The target is a DUF2524 family protein from Bacillus, possibly a single domain of it.

Target sequence: MSGFEKALEAVHQAEESVYHAQASTEIGDRQKSVLHLQIAKEKVHQAQKEVEGDVDAQHRLHQAVEHLRHLEEAQQALED

Starting antibody Fv, with each chain numbered sequentially: VH: QVQLVQSGAELKKPGASVKLSCKASGYTFTKYNMSWVKQATGQGLEWIGEINTKRGTTYYNEKFKGRATLTADKSTSTAYMELRSLRSEDSAVYFCARLKNNIILDIWGTGTTVTVSS VL: DIQMTQSPSSLSASVGDRVTITCKASDHIDEFLAWYQQKPGQAPRLLISGAILLSTGVPSRFSGSGTGKDYTLTISSLQPEDFATYYCQQSYNKPFTFGGGTKVEIK

Computed backbone of the complex, before any changes:
């Protein structure tokens, strides 16, 4: 599995984690979503370095960065 | 500057109790849970439990439930672990460790050696 | 409880060597895996969290990888100050559990 594909899977895991935390009353689920987001951000950052010269992959990773920003905002609203 | 300074070495007899302290400085004590970890000589690390330093609620590893008691004093930024009915296998170094995001043991205390002589 | 199996239990290597330590979880831990360094007479020091996230102040020769149940700590070029025991720890479910440790000796 490529770094690009691993990054997109990590974004999906982070999304599922945030969604689960929104539906949960457990503080532990919120805390897990923080770490899932941190892992996804790092994997996307690494994948961006690896796909230089691939315009489609770069565009999709940029979309993933924007998606992670929205997920972080949603997650932060849970911790307030 | 973040530090966890633990109390000094303890020498105890079987059947006694010990109460260990862990004084936090350099951060807001009530914002992080505190864990305790055992390291017996020649053995690895074993998680004992944690305390929510703001609320005082606790969670214990089942292996230590009933013998270990975790408390925290917010006014002195100090966490405590009491271990009762000491046995020779309780001889170990005991660490406190701060829980970042309640998942990551990011700062560890200096350790307290407990020796239980049979 | 999730069991952590760490290997090797000890190794000897020369300065400049690439060192690899592995850790296997008995269940999937979603990369919620930390690595610690402990020198004799000292407390453990966090090196890596989330399997891949290097802690502040940790030299870049340390790196982590892995997913699912299988995780690796790599020291790209061993230095004399890296003589220590290394532990993995899962932080996915409580109780938190540690690997048995890997003692790294410098020849």
């Amino acid at each position: 599995m490529s770094g690009f594909e691993k990054a997109l899977e990590a974004v999906h895991q982070a999304e599922e984690s945030v969604y689960h935390a929104q539906a949960s009353t457990e503080i532990g689920d919120r805390q897990k979503s923080v770490l899932h987001l941190q892992i996804a951000k790092e994997k996307v950052h690494q994948a961006q370095k690896e796909v230089e010269g691939d315009v489609d992959a770069q565009h999709r990773l940029h979309q993933a960065v924007e998606h992670l920003r929205h997920l972080e905002e949603a997650q932060q609203a849970l911790e307030d | 500057q973040v530090q966890l300074v633990q109390s000094g070495a303890e020498l105890k007899k079987p059947g006694a109790s010990v109460k260990l302290s862990c004084k936090a400085s350099g951060y807001t004590f009530t914002k992080y849970n505190m864990s305790w970890v055992k390291q017996a000589t020649g053995q690895g690390l074993e998680w004992i439990g944690e305390i929510n330093t703001k609320r005082g609620t606790t969670y214990y590893n089942e292996k230590f439930k009933g013998r270990a008691t975790l408390t925290a004093d917010k006014s002195t930024s100090t966490a405590y672990m009491e271990l009762r009915s000491l046995r020779s296998e309780d001889s170990a170094v005991y660490f406190c460790a701060r829980l970042k995001n309640n998942i990551i043991l990011d700062i560890w205390g200096t350790g307290t050696t407990v020796t239980v002589s049979s | 409880d999730i069991q952590m199996t760490q290997s090797p239990s000890s190794l000897s290597a020369s300065v400049g060597d690439r060192v690899t330590i592995t850790c296997k979880a008995s269940d999937h831990i979603d990369e919620f895996l930390a690595w610690y360094q402990q020198k004799p007479g000292q407390a453990p020091r966090l090196l890596i969290s989330g399997a891949i996230l290097l802690s502040t102040g940790v030299p870049s020769r340390f790196s982590g990888s892995g997913t699912g149940k299988d995780y690796t700590l790599t020291i790209s070029s061993l230095q004399p100050e890296d003589f220590a025991t290394y532990y993995c720890q899962q932080s996915y479910n409580k109780p938190f559990t540690f690997g048995g440790g890997t003692k790294v000796e410098i020849k």

All structures and binding outcomes here are computed predictions, not laboratory measurements.

Problem. How does the starting design, the initial reference, respond to heavy N101L in CDR-H3 together with light G50L in CDR-L2?

Solution. The pair is predicted to be strongly deleterious. In the reference, heavy Asn101 grazes target Gln31, Val34 and Gln38, while light Gly50 lies at the edge of target Leu35 and Ile39. The variant has no reliable pose. Leucine may crowd the space beside glycine or remove a useful polar group from the heavy loop.

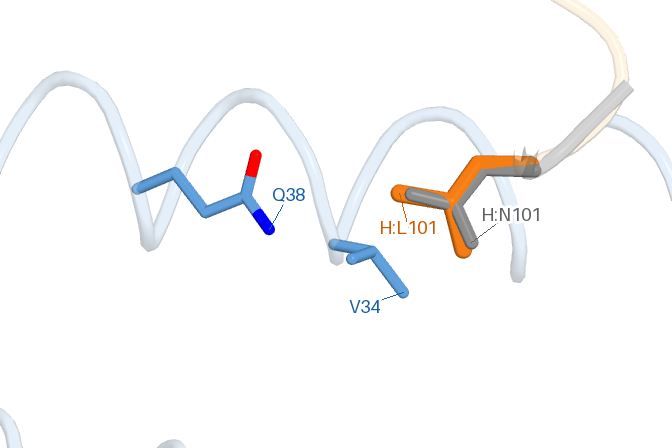
Heavy N101L is overlaid on the reference pose near target Val34 and Gln38, with the old side chain gray, the new one orange and target residues blue. Here and below, any dashes link polar atoms that lie close in one sampled model; the text counts only contacts that most of the models share.

Problem. What follows from light G50Q in CDR-L2 combined with light Y92W in CDR-L3?

Solution. A strongly deleterious effect is predicted, with no dependable binding geometry. Light Tyr92 normally rests against target Lys32 and makes a backbone hydrogen bond to it. Tryptophan's larger ring could disturb that fit, or glutamine could again overfill the glycine site.

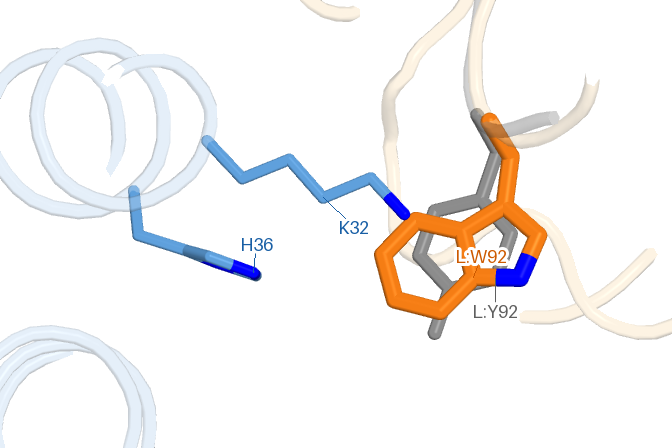
Light Y92W is overlaid on the reference pose near target Lys32 and His36.

Problem. What happens when light E31F and F32E exchange neighboring side chains in CDR-L1?

Solution. The exchange is predicted to be severely deleterious. In the reference, light Glu31 forms a salt bridge with target Lys43, and light Phe32 lies against target Lys32, Leu35, His36 and Ile39. The variant's position is unresolved, plausibly because it removes the lysine's partner and puts a charge on a largely nonpolar patch.

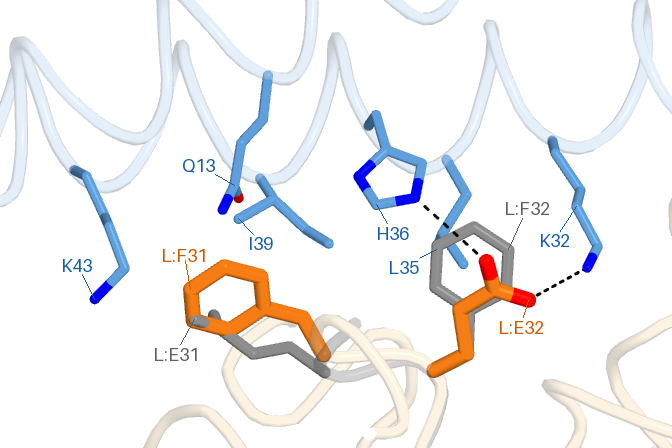
Light E31F and F32E are shown with target Lys32, Leu35, His36, Ile39 and Lys43.

Problem. How does light F32M in CDR-L1 fare alongside light I52F in CDR-L2?

Solution. This variant is predicted to be strongly deleterious and cannot be placed reliably. Methionine replaces the rigid ring over target Leu35 and His36 with a flexible chain, while phenylalanine enlarges light Ile52, which sits against target Glu42 and Lys43. Both sites stay hydrophobic, so shape probably matters in at least one.

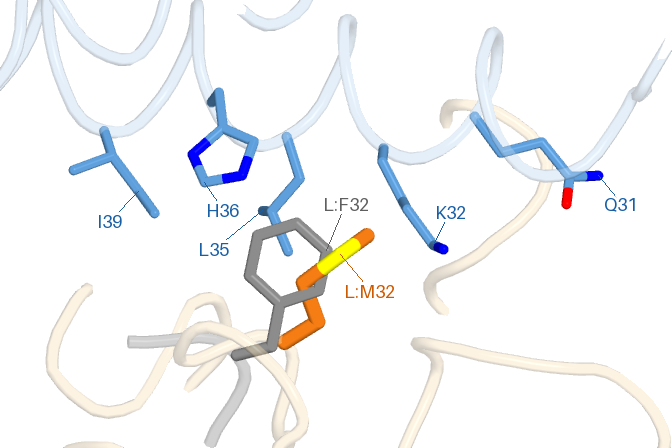
Light F32M is shown with target Gln31, Lys32, Leu35, His36 and Ile39.

Problem. What is the effect of heavy I104T in CDR-H3 with light D30G in CDR-L1?

Solution. The prediction is strongly deleterious. Heavy Ile104 only brushes target Leu35 in the reference, and light Asp30 leans on target His36. No trustworthy pose emerges for the variant. Glycine may loosen the light loop, or the more polar threonine may weaken support for the heavy one.

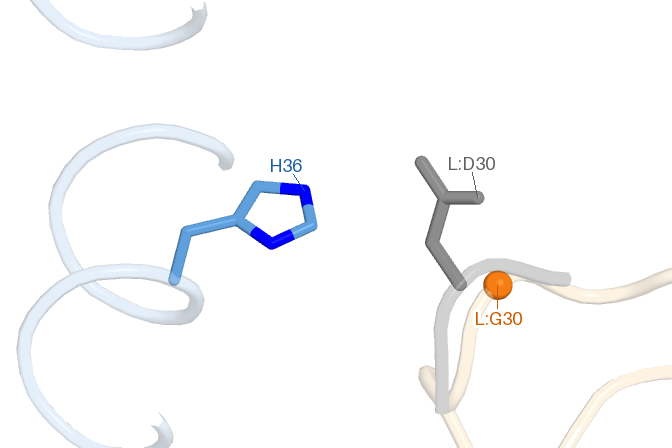
Light D30G is shown with target His36.

Problem. What does light E31M in CDR-L1 do on its own?

Solution. It is predicted to be highly deleterious, leaving the binding mode uncertain. Methionine is roughly as long as glutamate but cannot form the salt bridge to target Lys43. Because the mutation stands alone, it suggests that this charge pair is an important anchor.

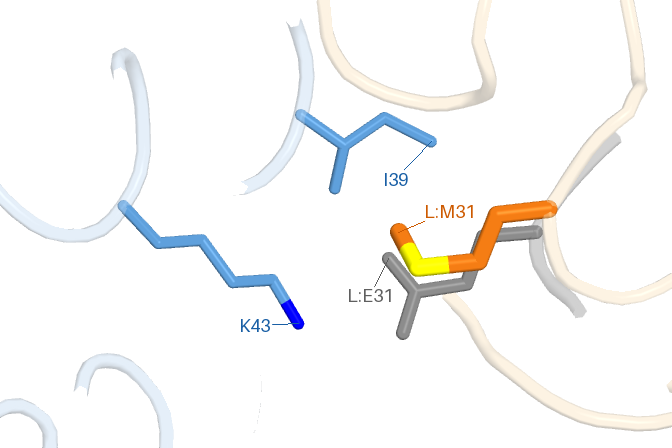
Light E31M is shown with target Ile39 and Lys43.

Problem. How does the charge reversal light D30R in CDR-L1 compare with the reference?

Solution. Here the predicted effect is strongly deleterious. The short, acidic light Asp30 sits against target His36, whereas the arginine variant finds no convincing pose. A long, positive side chain may fit poorly beside the histidine.

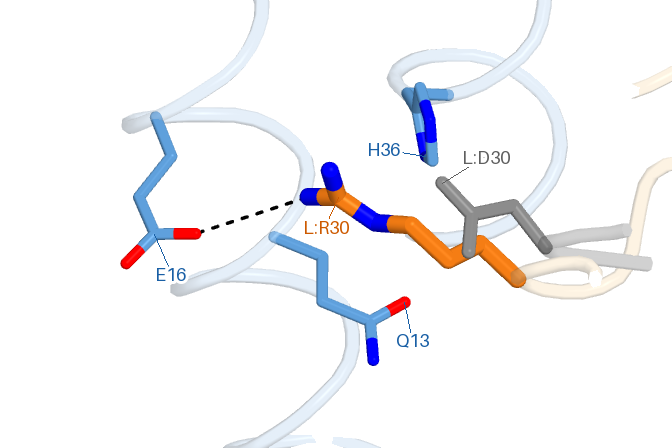
Light D30R is shown with target Gln13, Glu16 and His36.

Problem. What comes of heavy K100L and I103L, both in CDR-H3?

Solution. Together they are predicted to be beneficial, and this variant becomes the reference. Heavy position 100 makes no lasting target contact as either lysine or leucine. Heavy Ile103 lies against target Gln31 and Lys32, while its replacement meets Leu35. That nonpolar pairing may help, as may an indirect effect of removing the lysine, but the contributions cannot be separated.

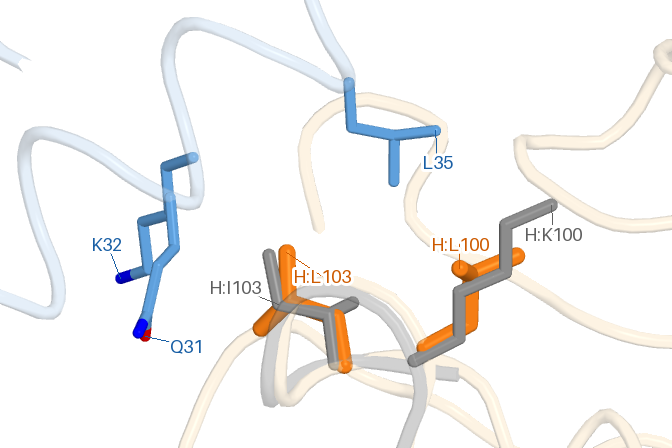
Heavy K100L and I103L are shown with target Gln31, Lys32 and Leu35.

Problem. How does the new reference respond to light F32Y in CDR-L1 and light L53W in CDR-L2?

Solution. The combination is predicted to be strongly deleterious, without a credible pose. Tyrosine adds a hydroxyl to the ring that covers target Leu35 and Ile39. Tryptophan adds bulk where light Leu53 fits against target Gln38, Ile39 and Glu42. Either site may lack the room.

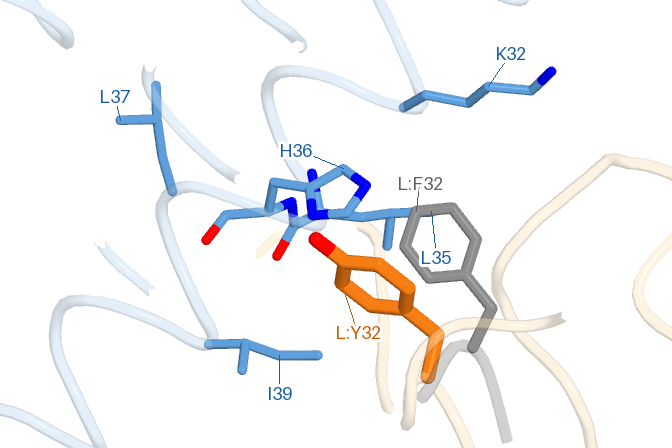
Light F32Y is shown with target Lys32, Leu35, His36, Leu37 and Ile39.

Problem. What results from light F32S alone in CDR-L1?

Solution. Serine is predicted to be severely deleterious, and the complex is no longer well defined. A small polar side chain probably cannot replace the cover that light Phe32 gives target Lys32, Leu35, His36 and Ile39. This isolates light position 32 as a sensitive site.

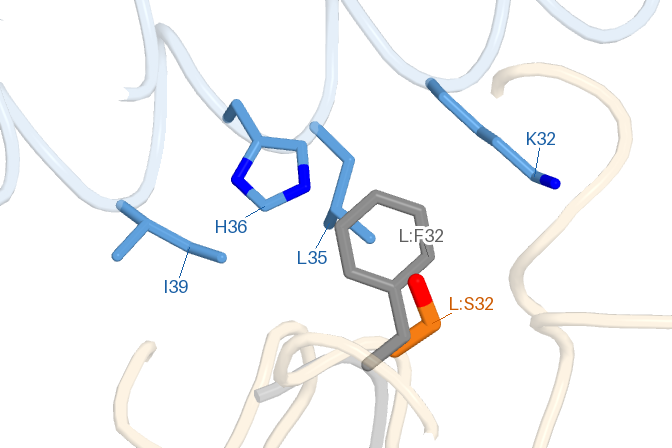
Light F32S is shown with target Lys32, Leu35, His36 and Ile39.

Problem. What does light Y92R in CDR-L3 do?

Solution. This single mutation is predicted to be strongly deleterious. Light Tyr92 offers target Lys32 a ring to lie against and a backbone hydrogen bond, but the variant has no dependable placement. Arginine could in principle keep the backbone bond, so repulsion between positive charges or loss of the ring is the likelier cause.

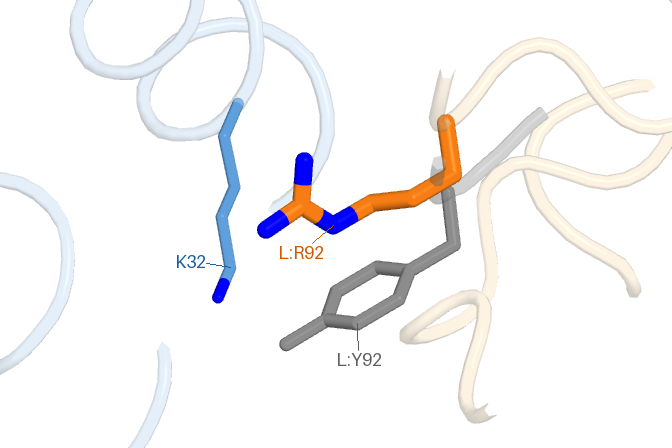
Light Y92R is shown with target Lys32.

Problem. How does light E31M in CDR-L1 behave when joined by light I52A in CDR-L2?

Solution. The predicted outcome is strongly deleterious, with the pose unresolved. Methionine removes the charge facing target Lys43, and alanine trims the side chain resting on target Glu42 and Lys43. E31M alone has a similar effect in the starting design, so little can be learned about the alanine.

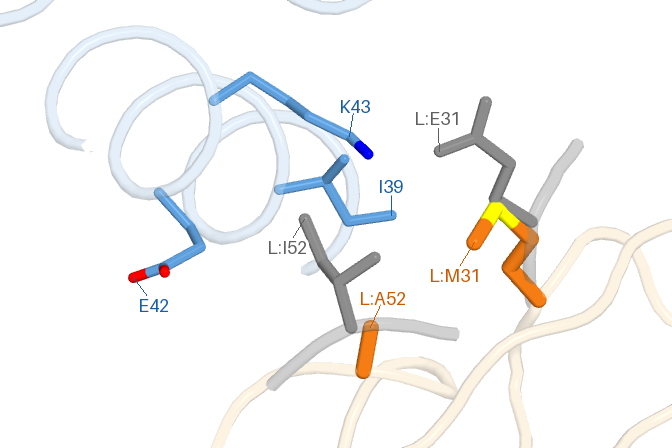
Light E31M and I52A are shown with target Ile39, Glu42 and Lys43.

Problem. What happens with heavy I104Y in CDR-H3 and light F32Q in CDR-L1?

Solution. These mutations are predicted to be highly deleterious and yield no reliable complex. Heavy Ile104 skims target Leu35, which light Phe32 contacts directly. A polar glutamine probably suits that surface poorly, although the bulky tyrosine could also be responsible.

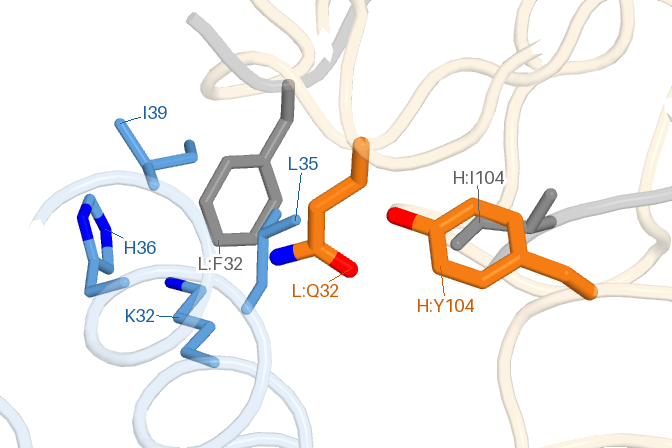
Heavy I104Y and light F32Q are shown with target Lys32, Leu35, His36 and Ile39.

Problem. What is the effect of heavy L105M in CDR-H3 with light F32I in CDR-L1?

Solution. The pair is predicted to be beneficial and is carried into the reference. Heavy position 105 has no persistent target contact before or after. Light Ile32 keeps phenylalanine's contacts with target Leu35 and His36 but gives up Lys32 and Ile39. Light Asp30 trades packing against target His36 for a backbone hydrogen bond to it, and heavy Leu103 leaves target Leu35. A compact, branched side chain may let the light loop settle differently, though neither mutation is tested alone.

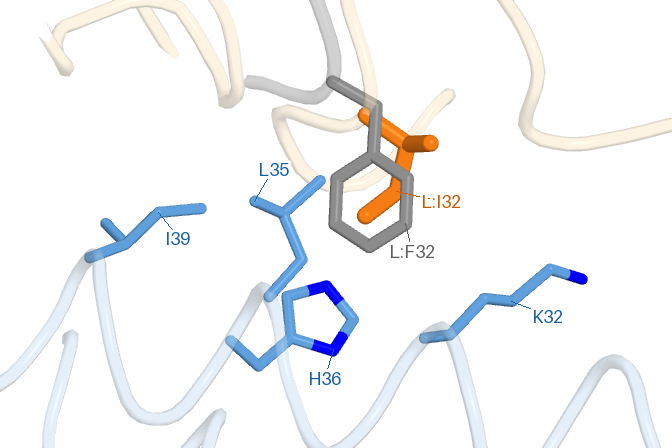
Light F32I is shown with target Lys32, Leu35, His36 and Ile39.

Problem. How do light D30V in CDR-L1 and light L53I in CDR-L2 compare with this reference?

Solution. They are predicted to be deleterious. Light Val30 retains the backbone hydrogen bond to target His36 and adds packing against target Gln13 and His36. Light Ile53 still meets target Gln38 and Ile39 but loses leucine's contact with Glu42. That loss, or removal of the aspartate's charge, may outweigh the added packing.

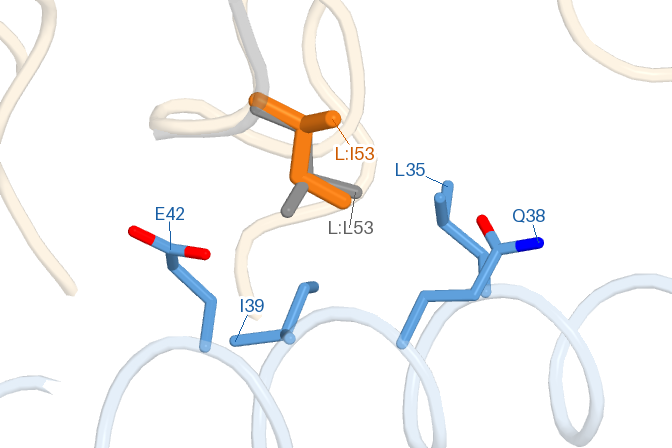
Light L53I is shown with target Leu35, Gln38, Ile39 and Glu42.

Problem. What follows from heavy N102D in CDR-H3 plus light L53R in CDR-L2?

Solution. A strongly deleterious result is predicted. Heavy Asp102 touches target Gln31 much as asparagine does. Light Arg53 gains a hydrogen bond to target Gln38 and a salt bridge with Glu42, but loses leucine's packing against Ile39 and Glu42. The contacts do not readily explain so large a drop, though shielding either new charge from water may be costly.

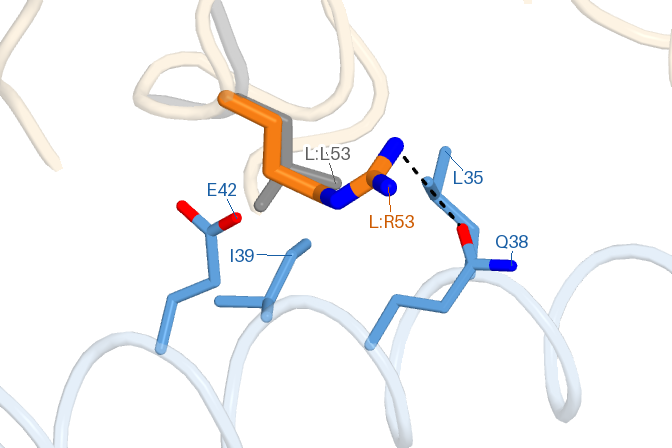
Light L53R is shown with target Leu35, Gln38, Ile39 and Glu42.

Problem. What does heavy N102G in CDR-H3 do by itself?

Solution. Glycine is predicted to be beneficial, and the variant becomes the reference. Heavy Asn102 rests on target Gln31, which Gly102 only grazes. However, the neighboring heavy Asn101 now hydrogen-bonds to the backbone of target Gln31 and packs against Gln31 and Val34. Glycine's small size and flexibility probably let that neighbor move into place.

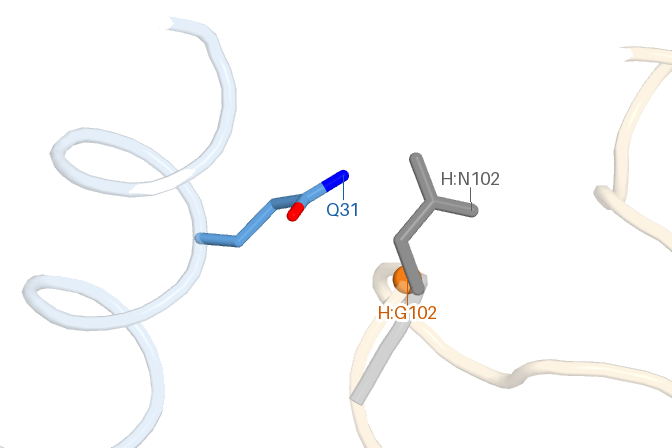
Heavy N102G is shown with target Gln31.

Problem. What happens when heavy G102N in CDR-H3 accompanies light Y92D in CDR-L3?

Solution. This variant is predicted to be deleterious. Light Asp92 keeps the backbone hydrogen bond to target Lys32 and replaces tyrosine's packing with a salt bridge. The restored heavy Asn102 contacts target Gln31 again, while heavy Asn101 loses its hydrogen bond to that residue's backbone. The reversion may account for the decline, leaving the aspartate's own effect uncertain.

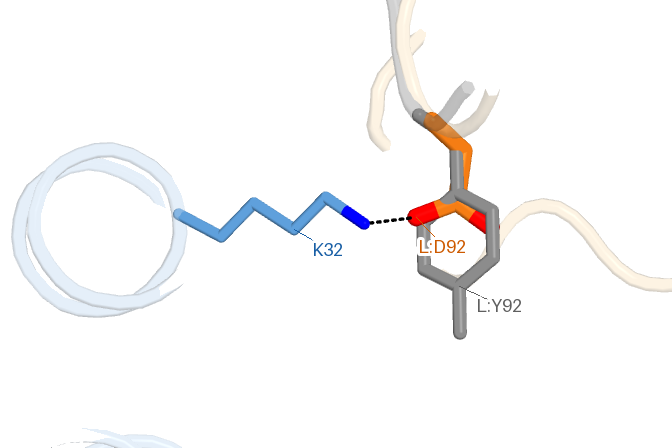
Light Y92D is shown with target Lys32.

The best design overall carries heavy K100L, N102G, I103L and L105M with light F32I. It is predicted to bind far better than the start, with a confidently modelled interface.

Final sequence: VH: QVQLVQSGAELKKPGASVKLSCKASGYTFTKYNMSWVKQATGQGLEWIGEINTKRGTTYYNEKFKGRATLTADKSTSTAYMELRSLRSEDSAVYFCARLLNGLIMDIWGTGTTVTVSS VL: DIQMTQSPSSLSASVGDRVTITCKASDHIDEILAWYQQKPGQAPRLLISGAILLSTGVPSRFSGSGTGKDYTLTISSLQPEDFATYYCQQSYNKPFTFGGGTKVEIK

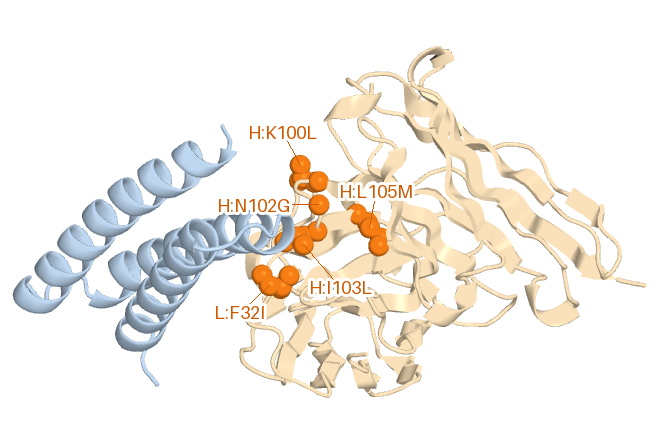
The final complex is shown with the target pale blue, the binder pale orange and side chains that differ from the start as orange spheres.

On the target's helical face from Gln31 to Lys43, the predictions favor nonpolar packing flanked by polar anchors. Target Leu35 and His36 suit a well-fitting hydrophobic residue at light position 32, isoleucine in the best design. Target Lys43 calls for the acidic light Glu31, and the stretch from Gln38 to Lys43 is covered by the aliphatic light Ile52 and Leu53. Light Asp30 and Tyr92 make backbone hydrogen bonds to target His36 and Lys32, respectively. At the Gln31 end, glycine at heavy position 102 appears to let heavy Asn101 reach the target backbone, while heavy Leu103 lies against target Gln31 and Lys32.

The predictions disfavor losing the charge at light position 31, serine at light position 32, and arginine at light position 30 or 92. Enlarging light Gly50, Ile52 or Leu53 also looks risky, although those mutations appear only in pairs. An added salt bridge is no guarantee of better predicted binding, especially where it replaces existing packing.